A methionine near the C-terminus of the target, a DUF4178 domain-containing protein from Bacillales, offers a binder a flexible, greasy side chain on a β-strand. Acidic residues lie nearby, and the target's N-terminal helix supplies another hydrophobic surface.

Target sequence: MSIWKRVSSILRSQKEQPPEQASNPVEDTMVGDIVNVDLEEYIVSGKQMYFDRGFPPHRIAYYLQNGNTISCLLIEKGRTYESFICQFVEGALDSPNDVPTSLEVNGGITYTLESQRSDLVRTEGRTDFRGSEEVMLWRYFGPDGQYFFLQWQDGKFVAMEGEKTPVGQIKFMKGNR

The starting design is a helical minibinder of 71 residues: SKKVTEAEIEFQMRRLQFLMEMLQEVMNEEVDEDDEEEKAKKKRRMQKLINMIEEVAREIENMMAQFEAQQ

Structure prediction before any mutation:
């Protein structure tokens, strides 16, 4: 039996489901849900939401697990969504007072500070920061859609190097809930 | 050791449908027919989705057989 006959048989055996309630999956995705980025499938292992003095959040970080690898899908909310597929990088900054306006990464990529802010965070699952406390945030602009994100809370720096990715290439699916 | 539940099977069926929808989107992407590299990339992306669909379909078939045996 061909794969397509098997798939058709499986899907025809599926019971009719009630209509899905309206939602905004870009913001409403939860730990345990599935995210597909450019055909790579991930399970959400953590979620951080960042608030500037109230609702709604202006930034959301989804921690994406694929086997032993953790990546971060970073969503920034402005007039439209900006989304970035980020990898965590190690750094050696000692203090938020040492954060430069320009930095060089990986032997030649230069990033220029684009914005700096502090927000309260709410957290779910496995994340980097304590919830209900402030996190300092730096966003750097680089070449070819590359960005660098630096975050700091109470002595801990978290750095990420990200590529800007169209939100339409990101697909969200509810997990087993 | 652990029993297969109906909810687990339904989740995998939703995942299969999700992958099928992504495959249809990739199939419908317009490509420059004169750009051999772009055409090859589309084929690789489609094949990756087909492989994932095959794996999920196989898992569903196994889970359904186990579920029936548990009755």
């Amino acid at each position: 039996m061909s794969i397509w006959k098997r798939v058709s048989s499986i899907l025809r055996s599926q019971k009719e489901q009630p209509p899905e309630q309206a939602s905004n999956p870009v913001e409403d995705t939860m730990v345990g849900d599935i995210v597909n980025v450019d055909l790579e499938e991930y399970i959400v292992s953590g979620k951080q939401m960042y608030f500037d003095r109230g609702f709604p959040p202006h930034r959301i970080a989804y921690y994406l697990q694929n086997g032993n690898t953790i990546s971060c899908l970073l969503i920034e909310k402005g007039r439209t969504y900006e989304s970035f597929i980020c990898q965590f990088v190690e750094g050696a900054l000692d203090s938020p007072n040492d954060v430069p306006t320009s930095l060089e990464v990986n032997g030649g990529i230069t990033y220029t500070l684009e914005s700096q802010r502090s927000d309260l965070v709410r957290t779910e699952g496995r994340t980097d920061f304590r919830g209900s406390e402030e996190v300092m945030l730096w966003r750097y602009f680089g070449p070819d859609g590359q960005y660098f994100f630096l975050q700091w809370q109470d002595g801990k720096f978290v750095a990420m190097e990200g590529e800007k990715t169209p939100v339409g290439q990101i697909k969200f699916m509810k997990g087993n809930r | 050791s652990k029993k297969v539940t109906e909810a687990e099977i339904e989740f995998q069926m939703r995942r299969l449908q999700f992958l099928m929808e992504m495959l249809q989107e990739v199939m419908n992407e317009e490509v420059d027919e004169d750009d051999e590299e772009e055409k090859a990339k589309k084929k690789r992306r489609m094949q990756k989705l087909i492989n994932m669909i095959e794996e999920v379909a196989r898992e569903i078939e196994n889970m359904m057989a186990q579920f029936e045996a548990q009755q």

All structures and binding outcomes here are computed predictions, not laboratory measurements. Each step makes one or more substitutions in the incumbent, the best design so far. Target residues are always marked as such, so that methionine is target Met173; unmarked residues belong to the binder.

## Step 1: Position 19

Problem: What does Leu19 to Tyr, in helix 1, do?

Solution: It is predicted to boost binding greatly, and the variant becomes the incumbent. Leucine had no stable partner, whereas tyrosine hydrogen-bonds to target Glu41. Its longer reach and hydroxyl tip probably suit that carboxylate, outweighing the loss of Arg14's bond to the backbone of target Lys174.

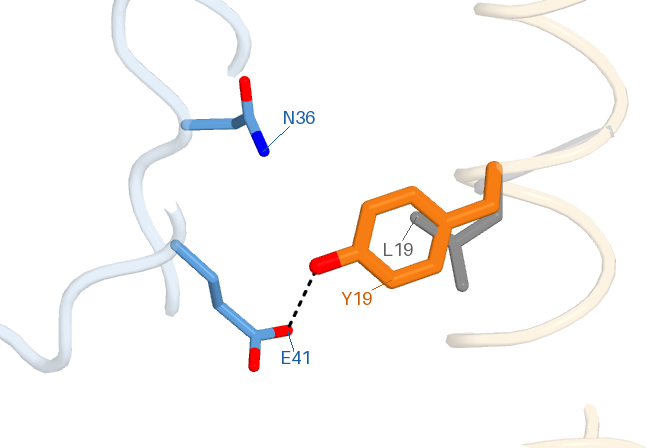
Leu19 to Tyr, with the old side chain gray, the new one orange, and target Asn36 and Glu41 blue. Dashes in these pictures mark polar contacts in a single prediction; the text counts only contacts that most of the models share.

## Step 2: Two glutamines

Problem: How do Arg14 to Gln in helix 1 and Arg58 to Gln in helix 2 fare together?

Solution: Predicted binding is about the same, so the incumbent stays. Arg14 hydrogen-bonded to the backbone of target Gly175, while Gln14 only grazes target Gln17 and Met173. Gln58 turns a like-charge encounter with target Arg6 into a hydrogen bond, but Ala57 and Glu61 stop resting against that arginine. Gains and losses may cancel.

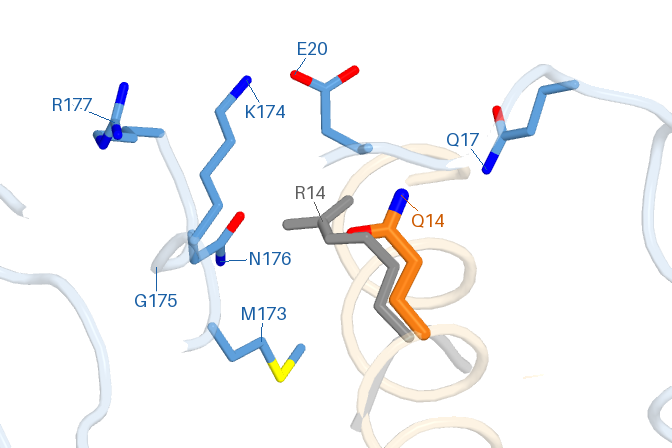
Arg14 to Gln near target Gln17, Met173 and Gly175.

## Step 3: Positions 6, 16 and 49

Problem: What about Glu6 to Gln and Leu16 to Tyr in helix 1, with Leu49 to Tyr in helix 2?

Solution: The variant is a far poorer predicted binder, and the model cannot place it reliably. In the incumbent, Glu6 pairs with target Lys15, Leu16 lies against target Val7 and Ile10, and Leu49 meets target Leu39. Bulky, polar-tipped tyrosines may fit these aliphatic surfaces badly, though no substitution is isolated.

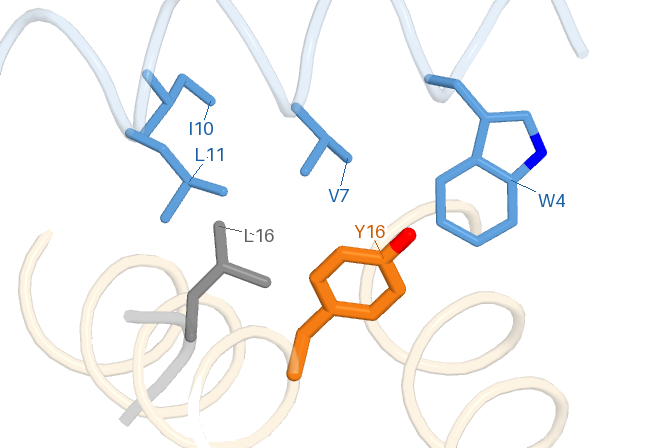
Leu16 to Tyr beside target Trp4, Val7, Ile10 and Leu11.

## Step 4: Position 6 alone

Problem: Does Glu6 to Ala, early in helix 1, make a difference?

Solution: The prediction hardly moves, and Glu6 is retained. Alanine gives up the salt bridge to target Lys15, while Arg14 regains its bond to the backbone of target Lys174. Either the bridge is worth little or the recovered bond compensates.

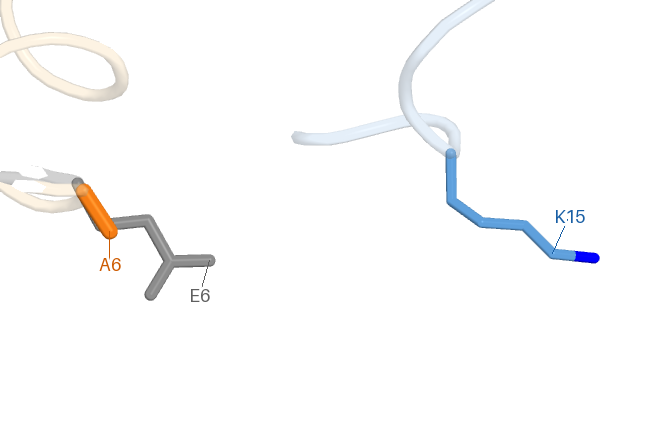
Glu6 to Ala with target Lys15.

## Step 5: Positions 11, 14 and 60

Problem: What follows from Phe11 to Gln and Arg14 to Thr in helix 1, plus Ile60 to Phe in helix 2?

Solution: This design is much less likely to bind, by the model, and has no dependable bound arrangement. The incumbent's Phe11 covers target Ile34, Met173, Gly175 and Asn176, Arg14 bonds to the target backbone, and Ile60 touches target Ile10. Replacing a well-seated ring with a polar amide is a plausible cause, but the other substitutions could contribute.

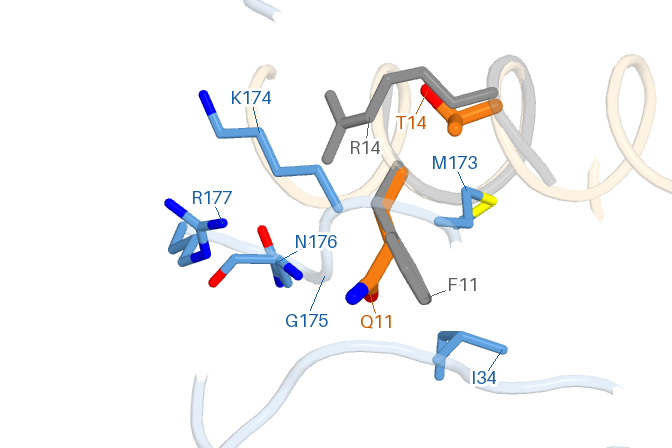
Phe11 to Gln and Arg14 to Thr, overlaid on the incumbent's pose, by target Ile34, Met173 and Gly175.

## Step 6: Lysine at 45

Problem: How does the model respond to Arg45 to Lys in helix 2?

Solution: The two designs come out about level in the prediction, and arginine stays. Lysine leans on target Leu39 as arginine did, although Ile53 loses touch with target Ile3. Both side chains have a long stem and a positive tip, which may make them interchangeable here.

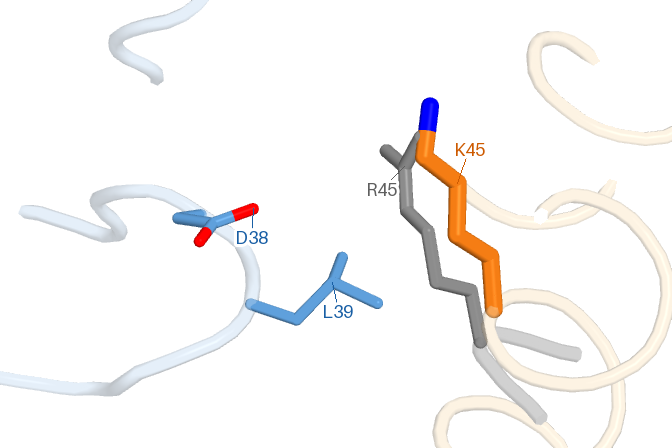
Arg45 to Lys next to target Asp38 and Leu39.

## Step 7: Smaller side chains on helix 1

Problem: What happens with Phe11 to Leu, Arg15 to Val and Leu16 to Val?

Solution: The variant is predicted to bind more weakly. Leu11 holds none of the ring's contacts, and Val16 keeps target Val7 but loses target Ile10. Arg15's salt bridge to target Glu41 and contact with target Met173 give way to valine against target Gly54. The binder shifts, with Phe18 leaving target Asn36 and Lys171 for target Phe51 and Phe55. Together, the larger side chains seem to hold the helix in place.

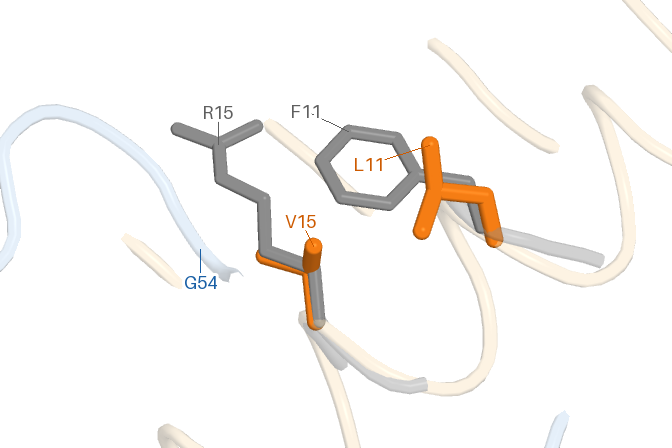
Phe11 to Leu and Arg15 to Val with target Gly54, the old binder superimposed on the new pose.

## Step 8: Methionine at 15

Problem: What is the effect of Arg15 to Met alone, in helix 1?

Solution: It is predicted to diminish binding sharply, leaving no trustworthy complex. Methionine could in principle still offer target Met173 a hydrophobic partner, but it cannot form a salt bridge with target Glu41. That points to arginine's charged tip as important.

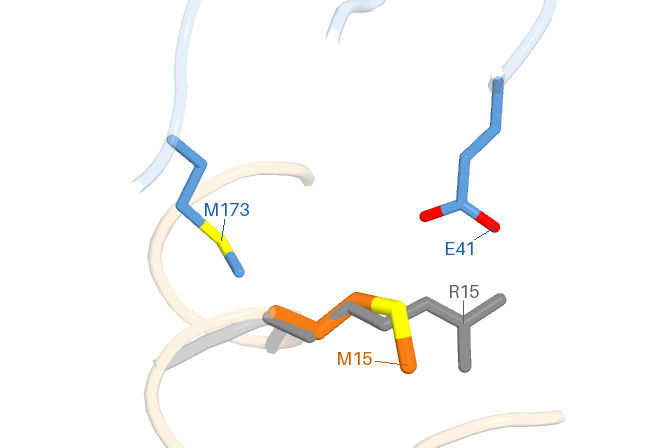
Arg15 to Met, overlaid on the incumbent's pose, with target Glu41 and Met173.

## Step 9: Phenylalanine at 45

Problem: How does Arg45 to Phe, in helix 2, turn out?

Solution: It comes out far behind in the prediction, with its placement uncertain. Arginine and lysine both rest on target Leu39, which is flanked by target Asp38 and Glu40. This acidic neighborhood probably suits a flexible, positive side chain better than a rigid, neutral ring.

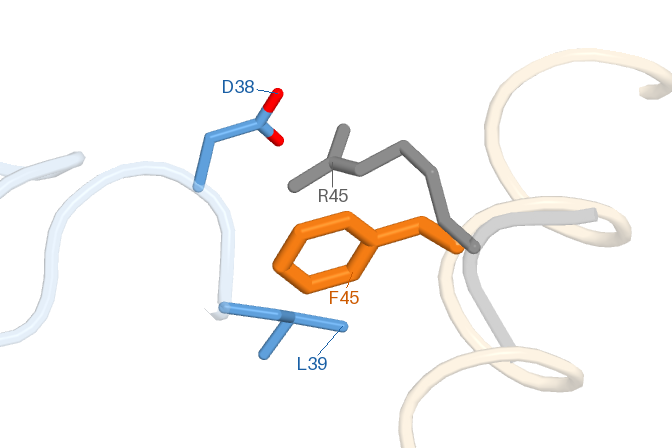
Arg45 to Phe beside target Asp38 and Leu39.

## Step 10: Positions 14 and 25

Problem: What do Arg14 to Asn and Glu25 to Asp do in helix 1?

Solution: They yield a much poorer predicted binder. Asn14 loses the backbone bond to target Gly175 and merely brushes target Gln14 and Met173. Asp25, one carbon shorter than glutamate, no longer forms a salt bridge with target Lys171. Since Gln14 was tolerated in step 2, suspicion falls on Asp25, though neither substitution is tested alone.

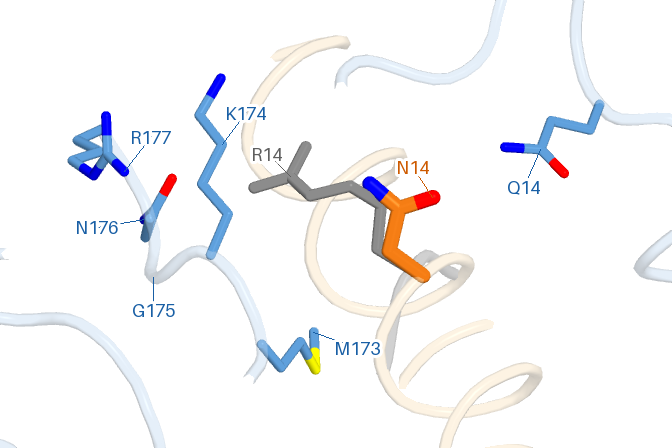
Arg14 to Asn near target Gln14, Met173 and Gly175.

## Step 11: The binder's N-terminal end

Problem: What comes of Lys3 to Pro in the opening loop, with Ala7 to His and Glu8 to Asp in helix 1?

Solution: The variant is predicted to bind more tightly, and all three substitutions carry forward. Ala7 and Glu8 only skimmed target Asn176, whereas His7 and Asp8 both hydrogen-bond to it. Arg14 also recovers its backbone bond to target Lys174. Better polar pairing with the target's tail is the likely reason. Position 3 makes no lasting contact either way, though an indirect effect of proline remains possible.

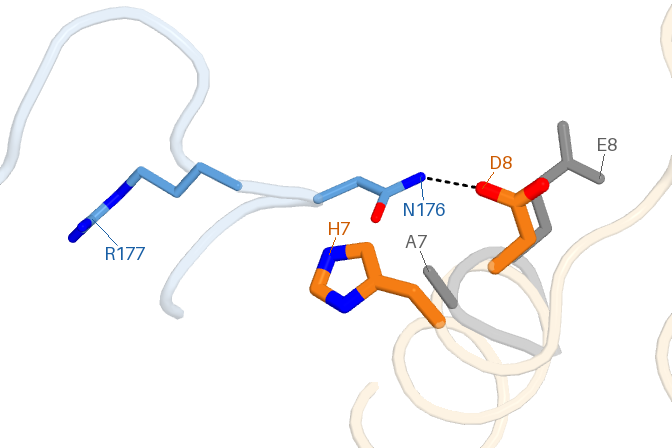
Ala7 to His and Glu8 to Asp with target Asn176 and Arg177.

## Step 12: Positions 7, 20 and 50

Problem: How do His7 to Ser and Met20 to Lys in helix 1 combine with Ile50 to Thr in helix 2?

Solution: The design comes out behind in the prediction. Ser7 still bonds to target Asn176, but Lys20 gives up methionine's packing against target Trp4 and Val7, scarcely reaching target Ile10 and Leu11. Thr50 loses a faint contact with target Ile3, the binder shifts, and Leu23 leaves target Trp4. Charged and polar groups may be a poor match for this hydrophobic helix face.

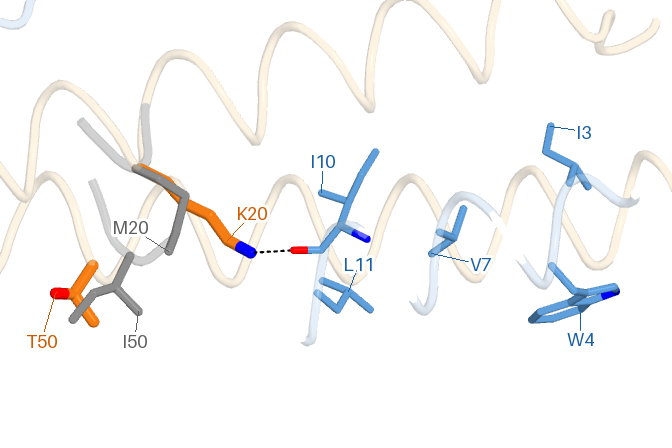
Met20 to Lys and Ile50 to Thr by target Ile3, Trp4, Val7, Ile10 and Leu11.

## Step 13: The connecting loop

Problem: Does Asp34 to Gly, between the binder's helices, change anything?

Solution: Predicted binding is essentially unchanged, and the incumbent stands. Neither residue has a steady partner on the target, which probably explains why removing the charge matters so little.

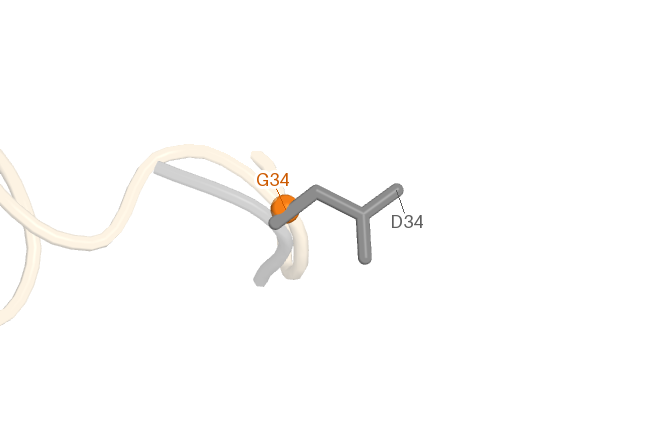
Asp34 to Gly, with no target residue near enough to draw.

## Step 14: Position 48

Problem: What does Lys48 to Arg do in helix 2?

Solution: It makes the design less likely to bind, by the model. Both residues lie against target Leu39 and form a salt bridge with target Glu40. Elsewhere Leu23 loses target Trp4, but the local contacts do not explain the drop.

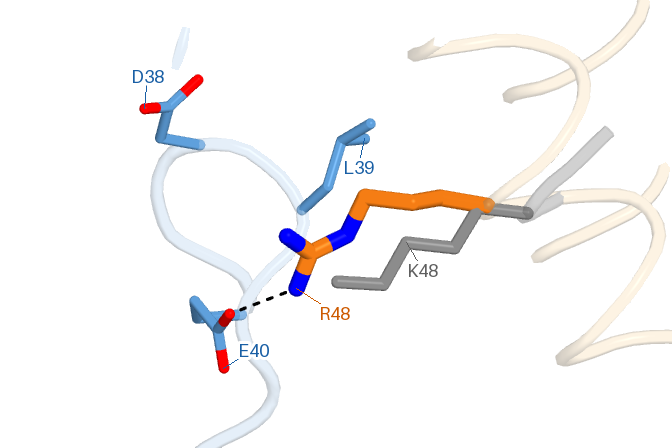
Lys48 to Arg alongside target Asp38, Leu39 and Glu40.

## Step 15: Tyrosine at 15

Problem: How does Arg15 to Tyr fare in helix 1?

Solution: The variant is predicted to bind far more weakly, and the model finds no convincing way to seat it. Tyrosine can donate a hydrogen bond, but lacks the charge arginine offers target Glu41 and the flexible stem it lays against target Met173. As with methionine, a neutral replacement appears inadequate.

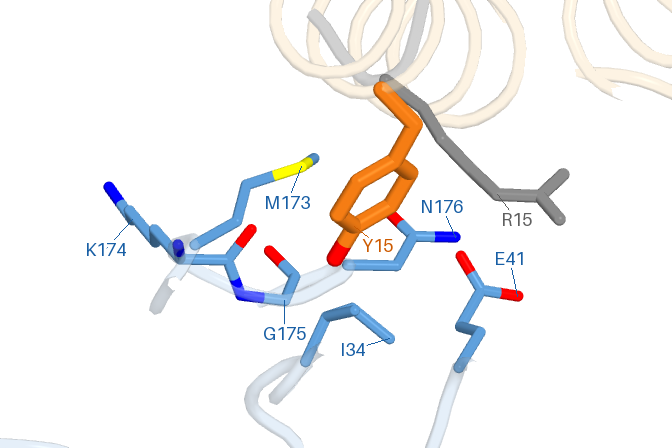
Arg15 to Tyr, overlaid on the incumbent's pose, near target Ile34, Glu41 and Met173.

## Step 16: Positions 49 and 52

Problem: What results from Leu49 to Ala and Met52 to Phe, a turn apart in helix 2?

Solution: The variant is a better predicted binder and becomes the incumbent. Ala49 nearly relinquishes leucine's contact with target Leu39, while Phe52 settles against target Leu39 and Glu41, where methionine had no regular partner. The binder shifts: Met22 reaches target Leu39, Arg45 forms a salt bridge with target Asp38, and Met20 leaves target Trp4 and Val7. Alanine may make room for the ring, though their contributions cannot be separated.

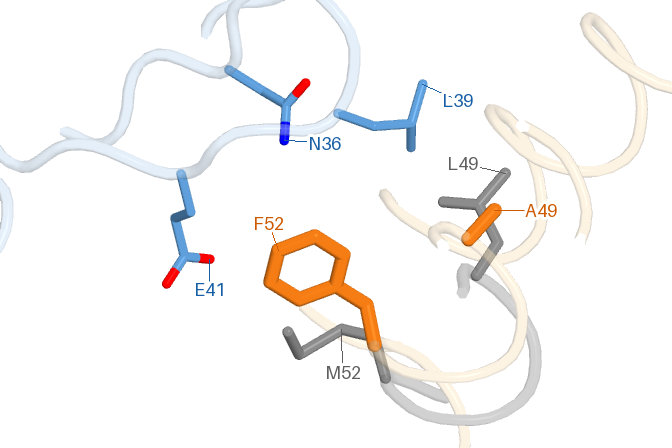
Met52 to Phe and Leu49 to Ala with target Asn36, Leu39 and Glu41.

## What this target wants

The best design overall carries Lys3 to Pro, Ala7 to His, Glu8 to Asp, Leu19 to Tyr, Leu49 to Ala and Met52 to Phe. It is a far better predicted binder than the start, with a confidently modelled interface.

Final sequence: SKPVTEHDIEFQMRRLQFYMEMLQEVMNEEVDEDDEEEKAKKKRRMQKAINFIEEVAREIENMMAQFEAQQ

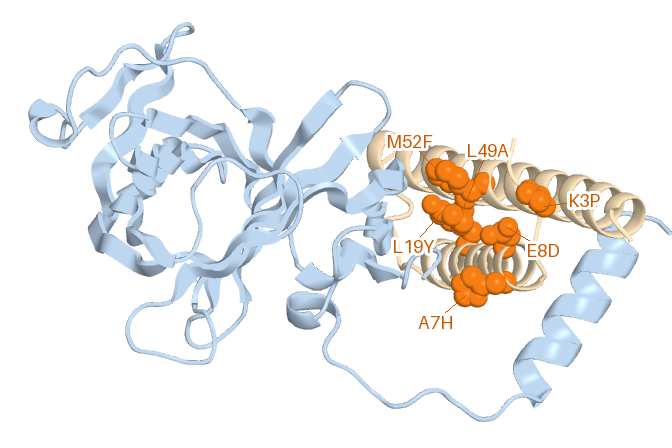
The final complex, with the target pale blue, the binder pale orange and side chains that differ from the start as orange spheres.

The predictions favor a helix that lays aromatic rings, Phe11 and Phe18, against target Met173 and meets target Glu41 with both a positive Arg15 and a hydrogen-bonding Tyr19. Around that core, they favor polar partners for the target's tail at positions 7 and 8, and probably glutamate's reach at 25 for target Lys171. On helix 2, the preferred pattern is a small residue at 49 with a ring at 52 against target Leu39, plus arginine or lysine at 45 and lysine at 48 for the neighboring acids.

The model argues most clearly against neutral replacements for Arg15 and phenylalanine at 45. Evidence from combined substitutions also cautions against shrinking Phe11 or turning polar groups toward the hydrophobic face of the target's N-terminal helix.